A tyrosine stood on a short loop between two helices of the target, a sequence from the RNA polymerase sigma factor SigA of Bacillaceae, possibly a single domain. Beside it ran a helical stretch rich in leucine and edged with lysines and histidines, the site addressed by a 70-residue minibinder. All structures and outcomes here were computed, so effects on binding are plausible estimates rather than measurements.

The target sequence: MFDTEEFYLKEVEKNKHLMHYEKLLIVLSKSGYSKAKFKLGQARQELVISITLEYLGSGLSFIDLINEANLGLMRGIEEINKLSDNDELDEHLKPFIHLSLQKALSHLKKQ

The starting binder: DDKEELEELLIKLLEILLEISKNASPEEKEKIRKFIKRIYEIFEEIDDEDNPEEIESKKKLVKSYLKKVQ

A model of the two together, with the target as the first chain:
């Protein structure tokens, strides 16, 4: 049985090379090709991790925060057609990731 | 070098196809969608490919596609 955190971090390392193809994946994602959207999500896990670190100690485990952050990431990728040619991908994605984490923590506080 | 050039050719081709698609009929849009699928398949092949002959073959193929759409 693999440690869930260790497995996640190994997958992030295996997919690190996808950052080289970011422009191609953005254009394919804008064309509506869902496999490219999934690959783009795999390429952006360092952003997910960096934002998740801001929420450590919030009452959710690292992996639970990663899962919530990834829901936000994929919502932002589904809105990829709103990304203009002059905009940075990270600036488009960050609000979606933060919103998902904040909603999950708001739900936790009701306990 | 050769993978980077191939990537640039694929991006150029995709951008042209997306522009053509804006005013395309439903039948033409379906043909373009199938073409985009082939472009993604080329990406998947080069993602794991280190053989220079295969990369050069893909470059020639994509260049021929560019001639057809330009």
């Amino acid at each position: 049985m693999f440690d869930t955190e260790e497995f996640y971090l190994k997958e992030v390392e295996k997919n690190k090379h996808l950052m080289h193809y970011e422009k191609l994946l953005i254009v394919l994602s804008k064309s509506g090709y869902s496999k490219a959207k999934f690959k783009l999500g795999q390429a952006r896990q360092e952003l997910v991790i960096s934002i998740t670190l801001e929420y450590l100690g919030s009452g959710l485990s690292f992996i639970d925060l990663i899962n919530e952050a990834n829901l936000g990431l994929m919502r932002g990728i589904e809105e990829i057609n709103k990304l203009s040619d002059n905009d940075e991908l990270d600036e488009h994605l960050k609000p979606f990731i933060h919103l998902s984490l904040q909603k999950a923590l708001s739900h936790l506080k009701k306990q | 070098d050769d993978k980077e050039e191939l990537e640039e050719l694929l991006i150029k081709l995709l951008e042209i196809l997306l522009e053509i698609s804006k005013n395309a009929s439903p039948e033409e849009k379906e043909k373009i969608r199938k073409f985009i699928k082939r472009i993604y398949e080329i990406f998947e092949e080069i993602d794991d490919e280190d053989n220079p002959e295969e990369i050069e073959s893909k470059k020639k193929l994509v260049k021929s596609y560019l001639k057809k759409v330009q």

The binder's first helix laid Glu7, Leu10, Ile11, Leu14 and Leu18 along the target from Tyr21 to Ser31. From its second helix, Tyr40 reached the target's loop residue Tyr33, and Phe43 rested on target Tyr21, Leu24, Leu25 and Lys39. In the following binder loop, Asp47 hydrogen-bonded to target His17. Each variant was made from, and compared with, the best design so far, called the reference. All mutations were in the binder.

The first variant changed glutamate 7 to isoleucine, tyrosine 40 to arginine and glutamate 44 to aspartate, for a large predicted gain. Ile7 kept the contacts with target Tyr21 and Leu24, offering those greasy surfaces hydrocarbon in place of a charge. Arg40 gave up the tyrosine's packing on target Leu28, Lys35 and Ala36, stayed against Tyr33, and hydrogen-bonded to Ser31, including its backbone. A helical turn away, Asp44 formed a hydrogen bond to target Tyr33 and a salt bridge with Lys35, where the glutamate had held no steady contact. Binder Phe43 also exchanged target Tyr21 for Leu28, while Asp47 added a hydrogen bond to that tyrosine. The credit could not be divided, and all three mutations entered the reference.

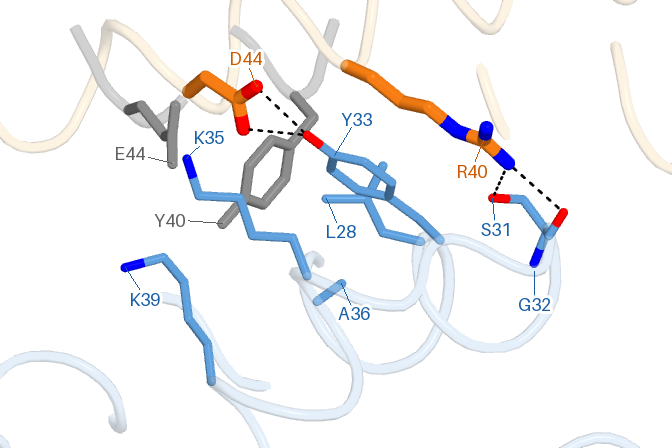
Tyrosine 40 to arginine and glutamate 44 to aspartate near target Ser31, Tyr33 and Lys35, with old side chains gray, new ones orange and target residues blue. These views use one predicted model apiece and draw its polar contacts as dashes; the text follows the consensus of the predictions, so the two can differ.

Leucine 14 to phenylalanine, leucine 18 to valine, arginine 40 to aspartate and isoleucine 46 to tyrosine were together strongly disfavored by the calculation. No reliable complex emerged, so only the former contacts offered clues. Leu14 had lain on target Val27 and Leu28, binder Leu18 on target Ser31, and Ile46 had only grazed target Tyr21. A ring at 14 may have been too bulky, and aspartate could hardly reproduce arginine's reach or its hydrogen-bond donation to Ser31.

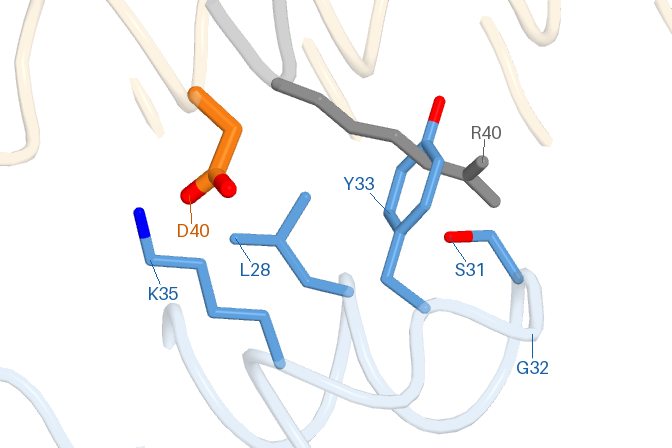
Arginine 40 to aspartate, with target Leu28, Ser31 and Tyr33.

Another variant combined glutamate 4 to alanine, leucine 14 to phenylalanine, leucine 18 to isoleucine and phenylalanine 43 to leucine. The predicted loss was large, and the binder again lacked a dependable placement. Glu4 had no steady partner, but Phe43 had spanned target Leu24, Leu25, Leu28, Tyr33 and Lys39. Leucine might have underfilled that broad surface, although the changes at 14 and 18 were also possible causes.

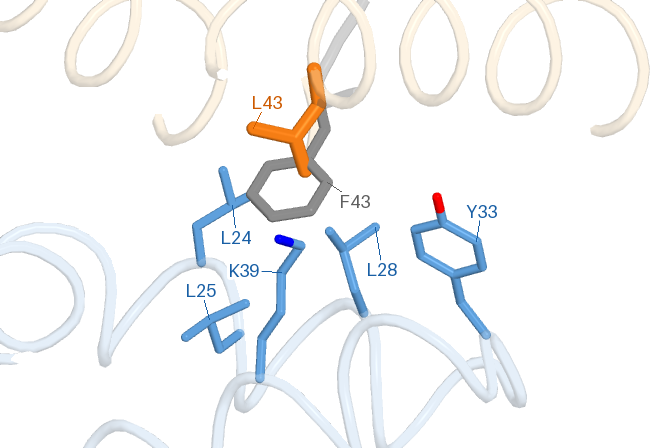
Phenylalanine 43 to leucine, with target Leu24, Leu25, Leu28, Tyr33 and Lys39.

With glutamate 15 to lysine alone, in the first helix, the modelled interface improved. Both side chains packed on target Val27, so the contacts did not explain the gain. Lysine's longer hydrocarbon stem or its positive charge may have suited the surroundings, but no new salt bridge appeared. Lys15 was carried forward.

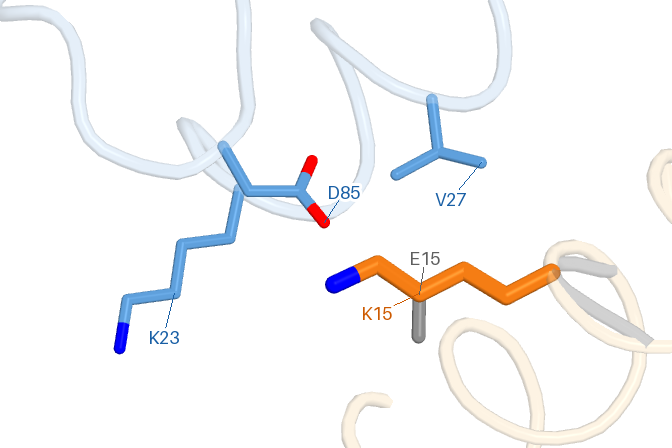
Glutamate 15 to lysine, with target Lys23, Val27 and Asp85.

Serine 21 to lysine, arginine 40 to alanine and aspartate 47 to valine were expected to hurt badly in combination. Ala40 still touched target Tyr33 but lost the hydrogen bonds to Ser31. Val47 merely brushed target His17 and Tyr21, to which the aspartate had hydrogen-bonded, and the new lysine in the first helix scarcely reached Ser31. Polar contacts had thus vanished at both ends of the site with little packing in return, a likely source of the loss.

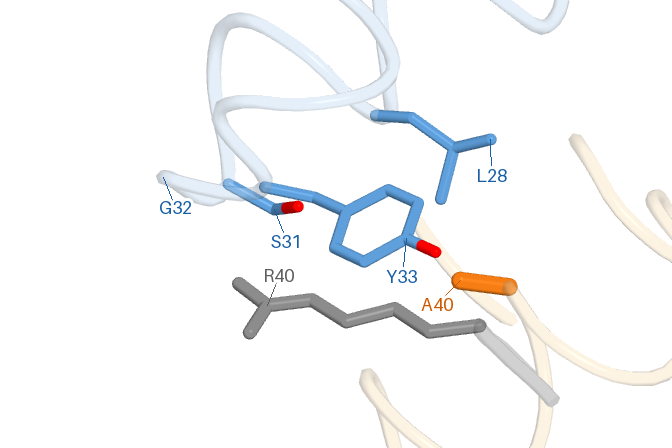
Arginine 40 to alanine, with target Leu28, Ser31 and Tyr33.

Changing glutamate 4 to glutamine left the prediction essentially level. This position, near the start of the first helix, went from no steady contact to a glancing one with target His20. Its charge apparently mattered little, and the reference kept glutamate.

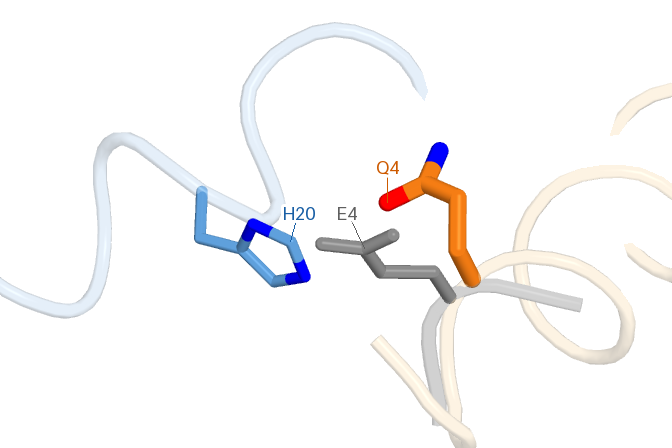
Glutamate 4 to glutamine beside target His20.

When lysine 15 to arginine was joined by aspartate 44 to isoleucine and aspartate 47 to glycine, the modelled interface deteriorated sharply. The binder could not be placed with confidence. Arginine preserved the charge beside target Val27, but isoleucine could supply neither the salt bridge to Lys35 nor the hydrogen bond to Tyr33, and glycine had no side chain for His17 or Tyr21. Removing both carboxylates from a lysine-rich region was a plausible cause.

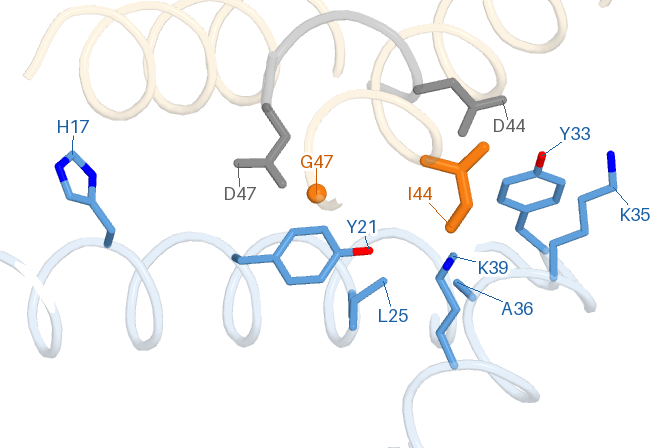
Aspartate 44 to isoleucine and aspartate 47 to glycine, with target His17, Tyr21, Tyr33 and Lys35.

Three mutations in the first helix, isoleucine 7 to glutamine, leucine 10 to isoleucine and leucine 18 to proline, brought a large predicted loss. Gln7 kept its packing and added hydrogen bonds to the target backbone at His20 and Leu24. Ile10 stayed on Leu24, and binder Glu8 gained a salt bridge with target Lys23. However, Pro18 lost target Ser31 and Lys15 left target Val27. Proline lacks the amide hydrogen that a helix needs, and it may have distorted this end enough to outweigh the new polar contacts.

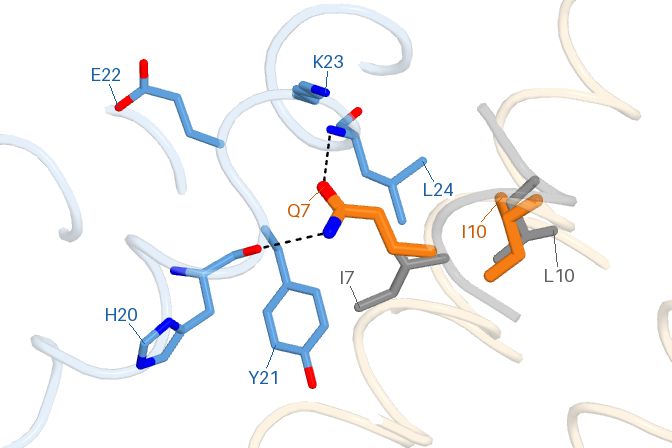
Isoleucine 7 to glutamine and leucine 10 to isoleucine, with target His20, Tyr21 and Leu24.

Aspartate 47 to glutamate was neutral in the calculation. The longer side chain kept the hydrogen bond to target His17 and reached Lys39 for a salt bridge, while the bond to Tyr21 now involved backbone. An exposed ion pair often barely repays the water it displaces, which may be why nothing was gained. The reference was unchanged.

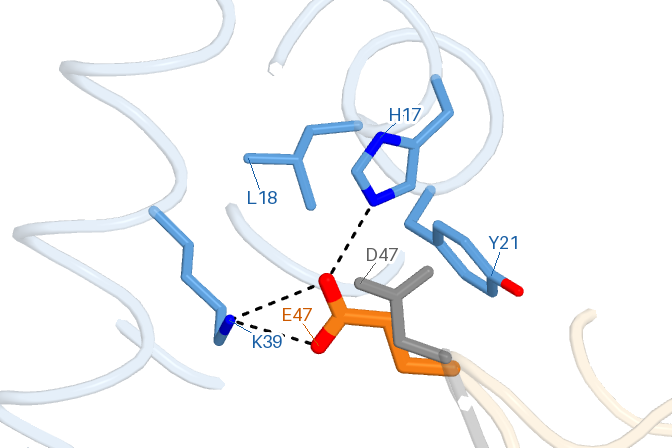
Aspartate 47 to glutamate, with target His17, Tyr21 and Lys39.

The next variant carried leucine 10 to methionine, arginine 40 to glutamine, aspartate 47 to phenylalanine and aspartate 48 to glycine, a set expected to help. Met10 remained on target Leu24. Gln40 retained a hydrogen bond to Ser31 and the packing on Tyr33, though not the backbone bond. Phe47 traded hydrogen bonds for packing on the target's Leu18, Tyr21 and Lys39, and Gly48 grazed Tyr21 where the aspartate had lacked a partner. The binder's own Leu18 also reached target Lys30. The ring may have buried more surface, perhaps aided by a more flexible loop, but no single mutation could be credited. All four passed into the reference.

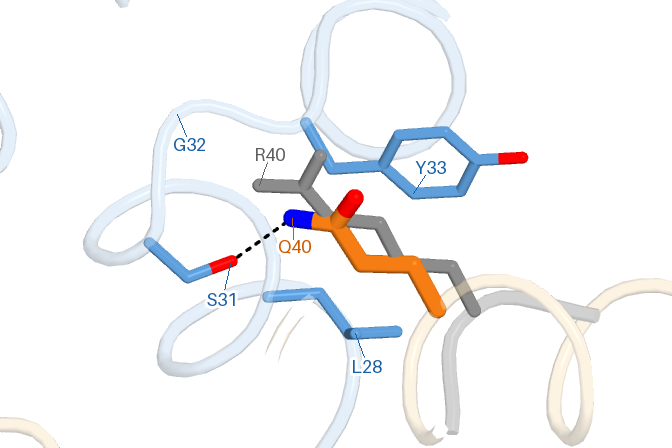
Arginine 40 to glutamine, with target Leu28, Ser31 and Tyr33.

Glutamate 4 to glutamine, glutamine 40 to arginine and phenylalanine 47 to glutamate together made no appreciable predicted difference. Gln4 hydrogen-bonded to target His20, on which the glutamate had by now been packing, and Arg40 recovered the Ser31 backbone. Glu47 left target Tyr21 but bonded to His17 and paired with Lys39. Meanwhile binder Leu18 lost target Lys30, and Asp44 stopped packing on Tyr33. Polar gains seemed to balance lost packing, suggesting that position 47 did not require a ring. The reference stood.

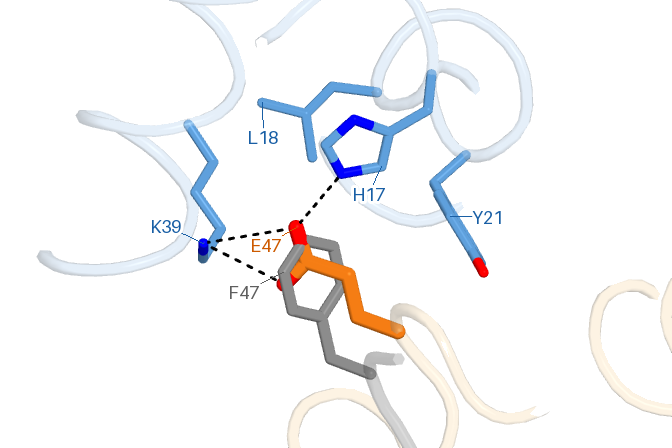
Phenylalanine 47 to glutamate, with target His17, Leu18, Tyr21 and Lys39.

The calculation strongly disfavored a variant with isoleucine 7 to leucine, leucine 14 to valine, lysine 15 to glutamine and glutamine 40 to phenylalanine. Leu7 lost target Leu24, while Val14 and Gln15 kept their partners. Phe40 spread over target Leu28, Tyr33, Lys35, Ala36 and Lys39, much like the original tyrosine, but could not hydrogen-bond to Ser31. Although binder Ile36 and Lys37 gained some packing, Phe43 lost target Leu28 and Asp44 lost its hydrogen bond to Tyr33. The ring may have made its contacts at its neighbors' expense.

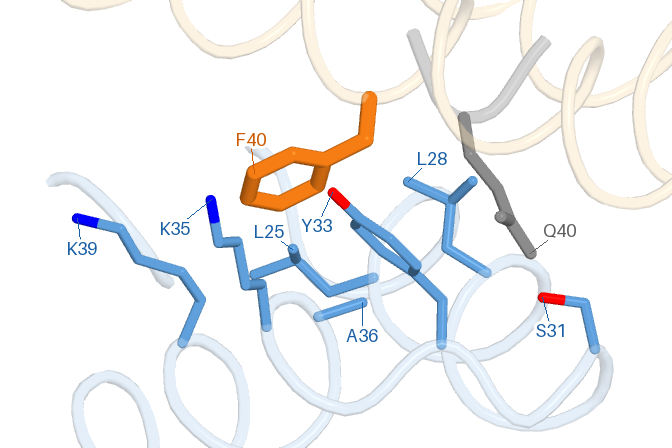
Glutamine 40 to phenylalanine, with target Leu28, Ser31, Tyr33 and Lys35.

For phenylalanine 47 to tyrosine, the modelled interface neither improved nor deteriorated noticeably. The ring kept its packing on target Leu18, Tyr21 and Lys39, and added packing and a hydrogen bond to His17. Water could presumably satisfy a hydroxyl about as well at this edge of the site. Phenylalanine was retained.

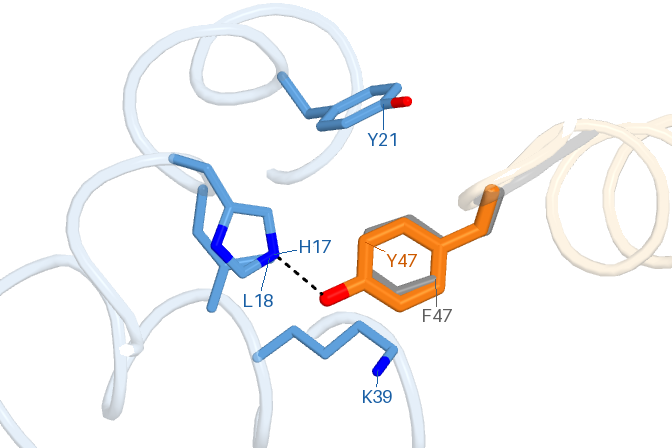
Phenylalanine 47 to tyrosine, with target His17, Leu18, Tyr21 and Lys39.

Isoleucine 7 to valine, isoleucine 36 to asparagine and phenylalanine 43 to methionine gave a steep predicted loss, with no trustworthy arrangement of the two chains. Valine offered less bulk to target Tyr21 and Leu24, and flexible methionine replaced the flat ring covering Leu24, Leu25 and Leu28. Ile36, in the second helix, had hardly touched target Ser31, but a polar residue there might have loosened the binder's own fold.

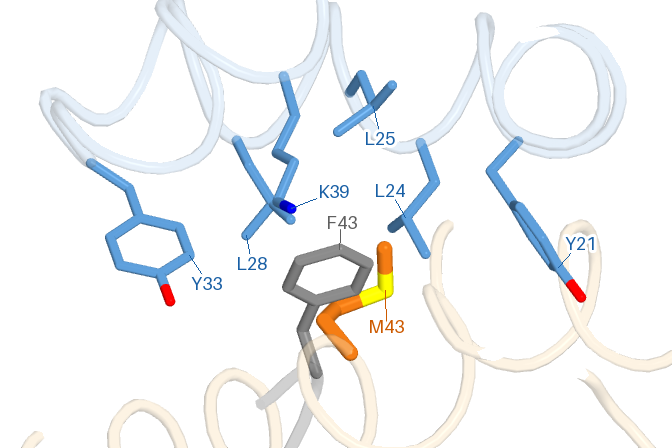
Phenylalanine 43 to methionine, with target Tyr21, Leu24, Leu25 and Leu28.

Lysine 3 to tryptophan, leucine 14 to phenylalanine, leucine 18 to valine and isoleucine 36 to alanine were expected to hurt severely. The complex was too uncertain for new contacts to be read. Lys3, at the tip of the first helix, had packed on and hydrogen-bonded to target Tyr21, while the two leucines had covered target Val27, Leu28, Lys30 and Ser31. Every variant with Phe14 had fared this way, but each also altered position 18, so the two could not be separated.

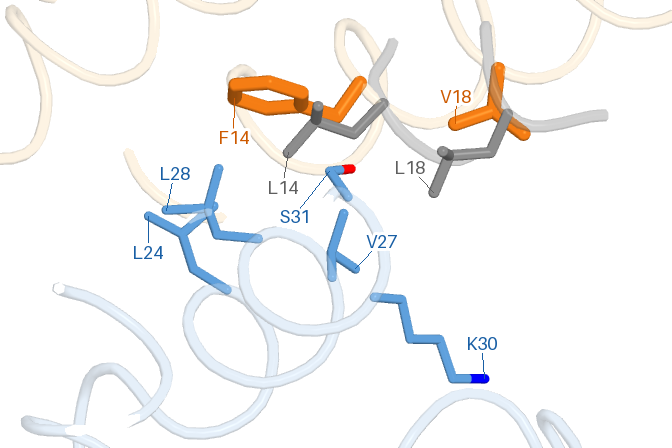
Leucine 14 to phenylalanine and leucine 18 to valine, with target Val27, Leu28, Lys30 and Ser31.

Glutamate 4 to glutamine, tried alone on the newer reference, produced no real predicted change. Packing on target His20 faded to a light touch, again suggesting that this contact contributed little. Glutamate stayed.

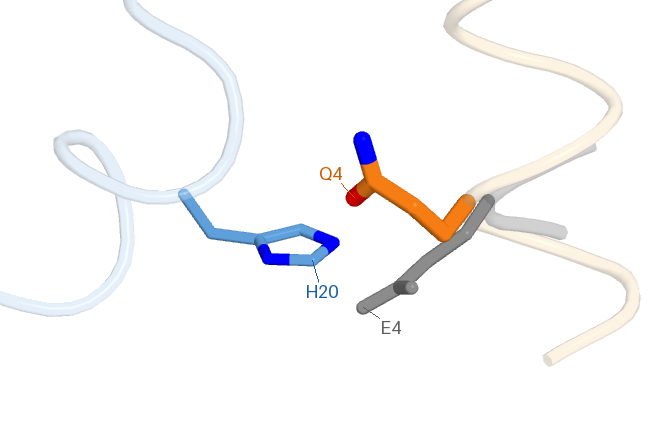
Glutamate 4 to glutamine next to target His20.

With glutamate 4 to lysine, isoleucine 7 to leucine, isoleucine 11 to methionine and leucine 14 to valine, the modelled interface deteriorated. Lys4 left target His20, Leu7 again lost Leu24, and the shorter Val14 held Val27 but not Leu28. Met11 added Val27 to the isoleucine's contacts with target Lys23 and Leu24. That extra reach apparently did not make up for thinner coverage of the target's leucines.

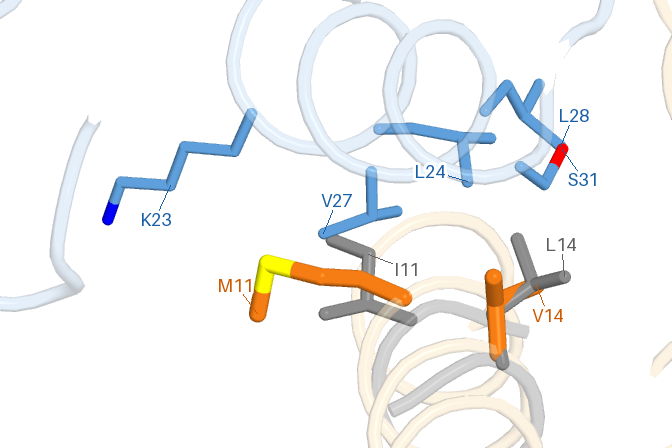
Isoleucine 11 to methionine and leucine 14 to valine, with target Lys23, Leu24, Val27 and Leu28.

Leucine 14 to lysine, on its own, caused a large predicted loss and left the binder without a credible docked position. The leucine had packed on target Val27 and Leu28, where a charged group would probably shed water without finding a partner. As the sole mutation, it tied the loss directly to position 14.

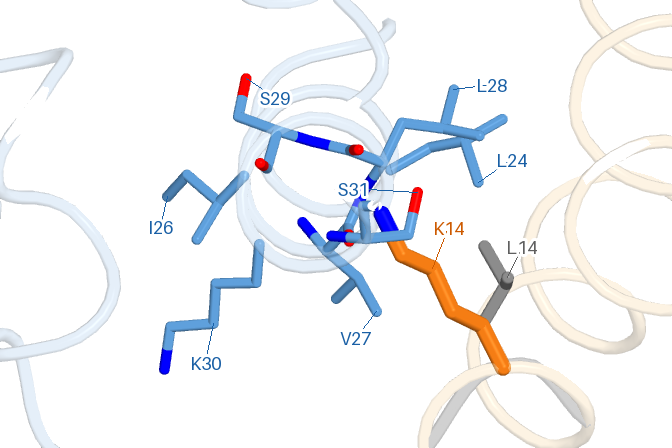
Leucine 14 to lysine, with the variant laid onto the earlier design's pose beside target Val27 and Leu28.

The best design overall was therefore the reference carrying Ile7, Met10, Lys15, Gln40, Asp44, Phe47 and Gly48. Its modelled interface was confident, and it represented a large predicted gain over the start.

The final binder: DDKEELIELMIKLLKILLEISKNASPEEKEKIRKFIKRIQEIFDEIFGEDNPEEIESKKKLVKSYLKKVQ

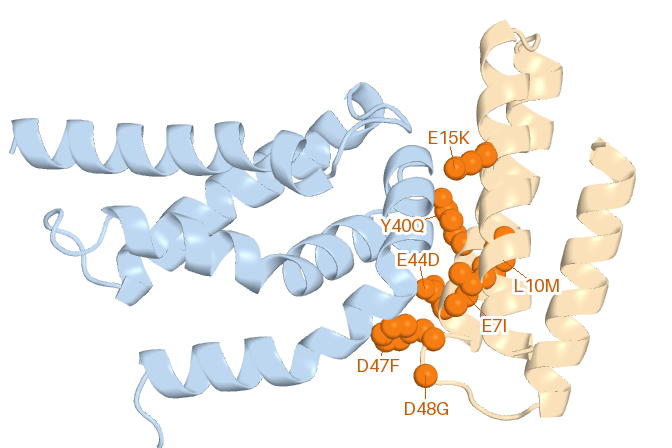
The whole final complex, with the target pale blue, the binder pale orange and side chains that differ from the start as orange spheres.

The predictions favored a hydrophobic center covering the target's Tyr21, Leu24, Leu25, Val27 and Leu28. The binder supplied it with isoleucine at 7 and 11, methionine or leucine at 10, leucine at 14 and phenylalanine at 43, extended by leucine at 18 against target Lys30 and Ser31. Around this center, the calculation preferred lysine to glutamate at 15. The favored designs met the target's loop with glutamine or arginine at 40, hydrogen-bonded to Ser31, and aspartate at 44, engaging Tyr33 and Lys35. Position 47 accepted an aromatic ring or an acid reaching toward target His17, Tyr21 and Lys39, and position 4 was indifferent between glutamate and glutamine.

The clearest thing to avoid was a lysine at 14. On the weaker evidence of combined mutations, the predictions also disfavored resizing Leu14, replacing Leu18 or Phe43, putting proline in the first helix, shrinking position 47 to valine or glycine, and giving up the hydrogen bonds made from 40 and 44.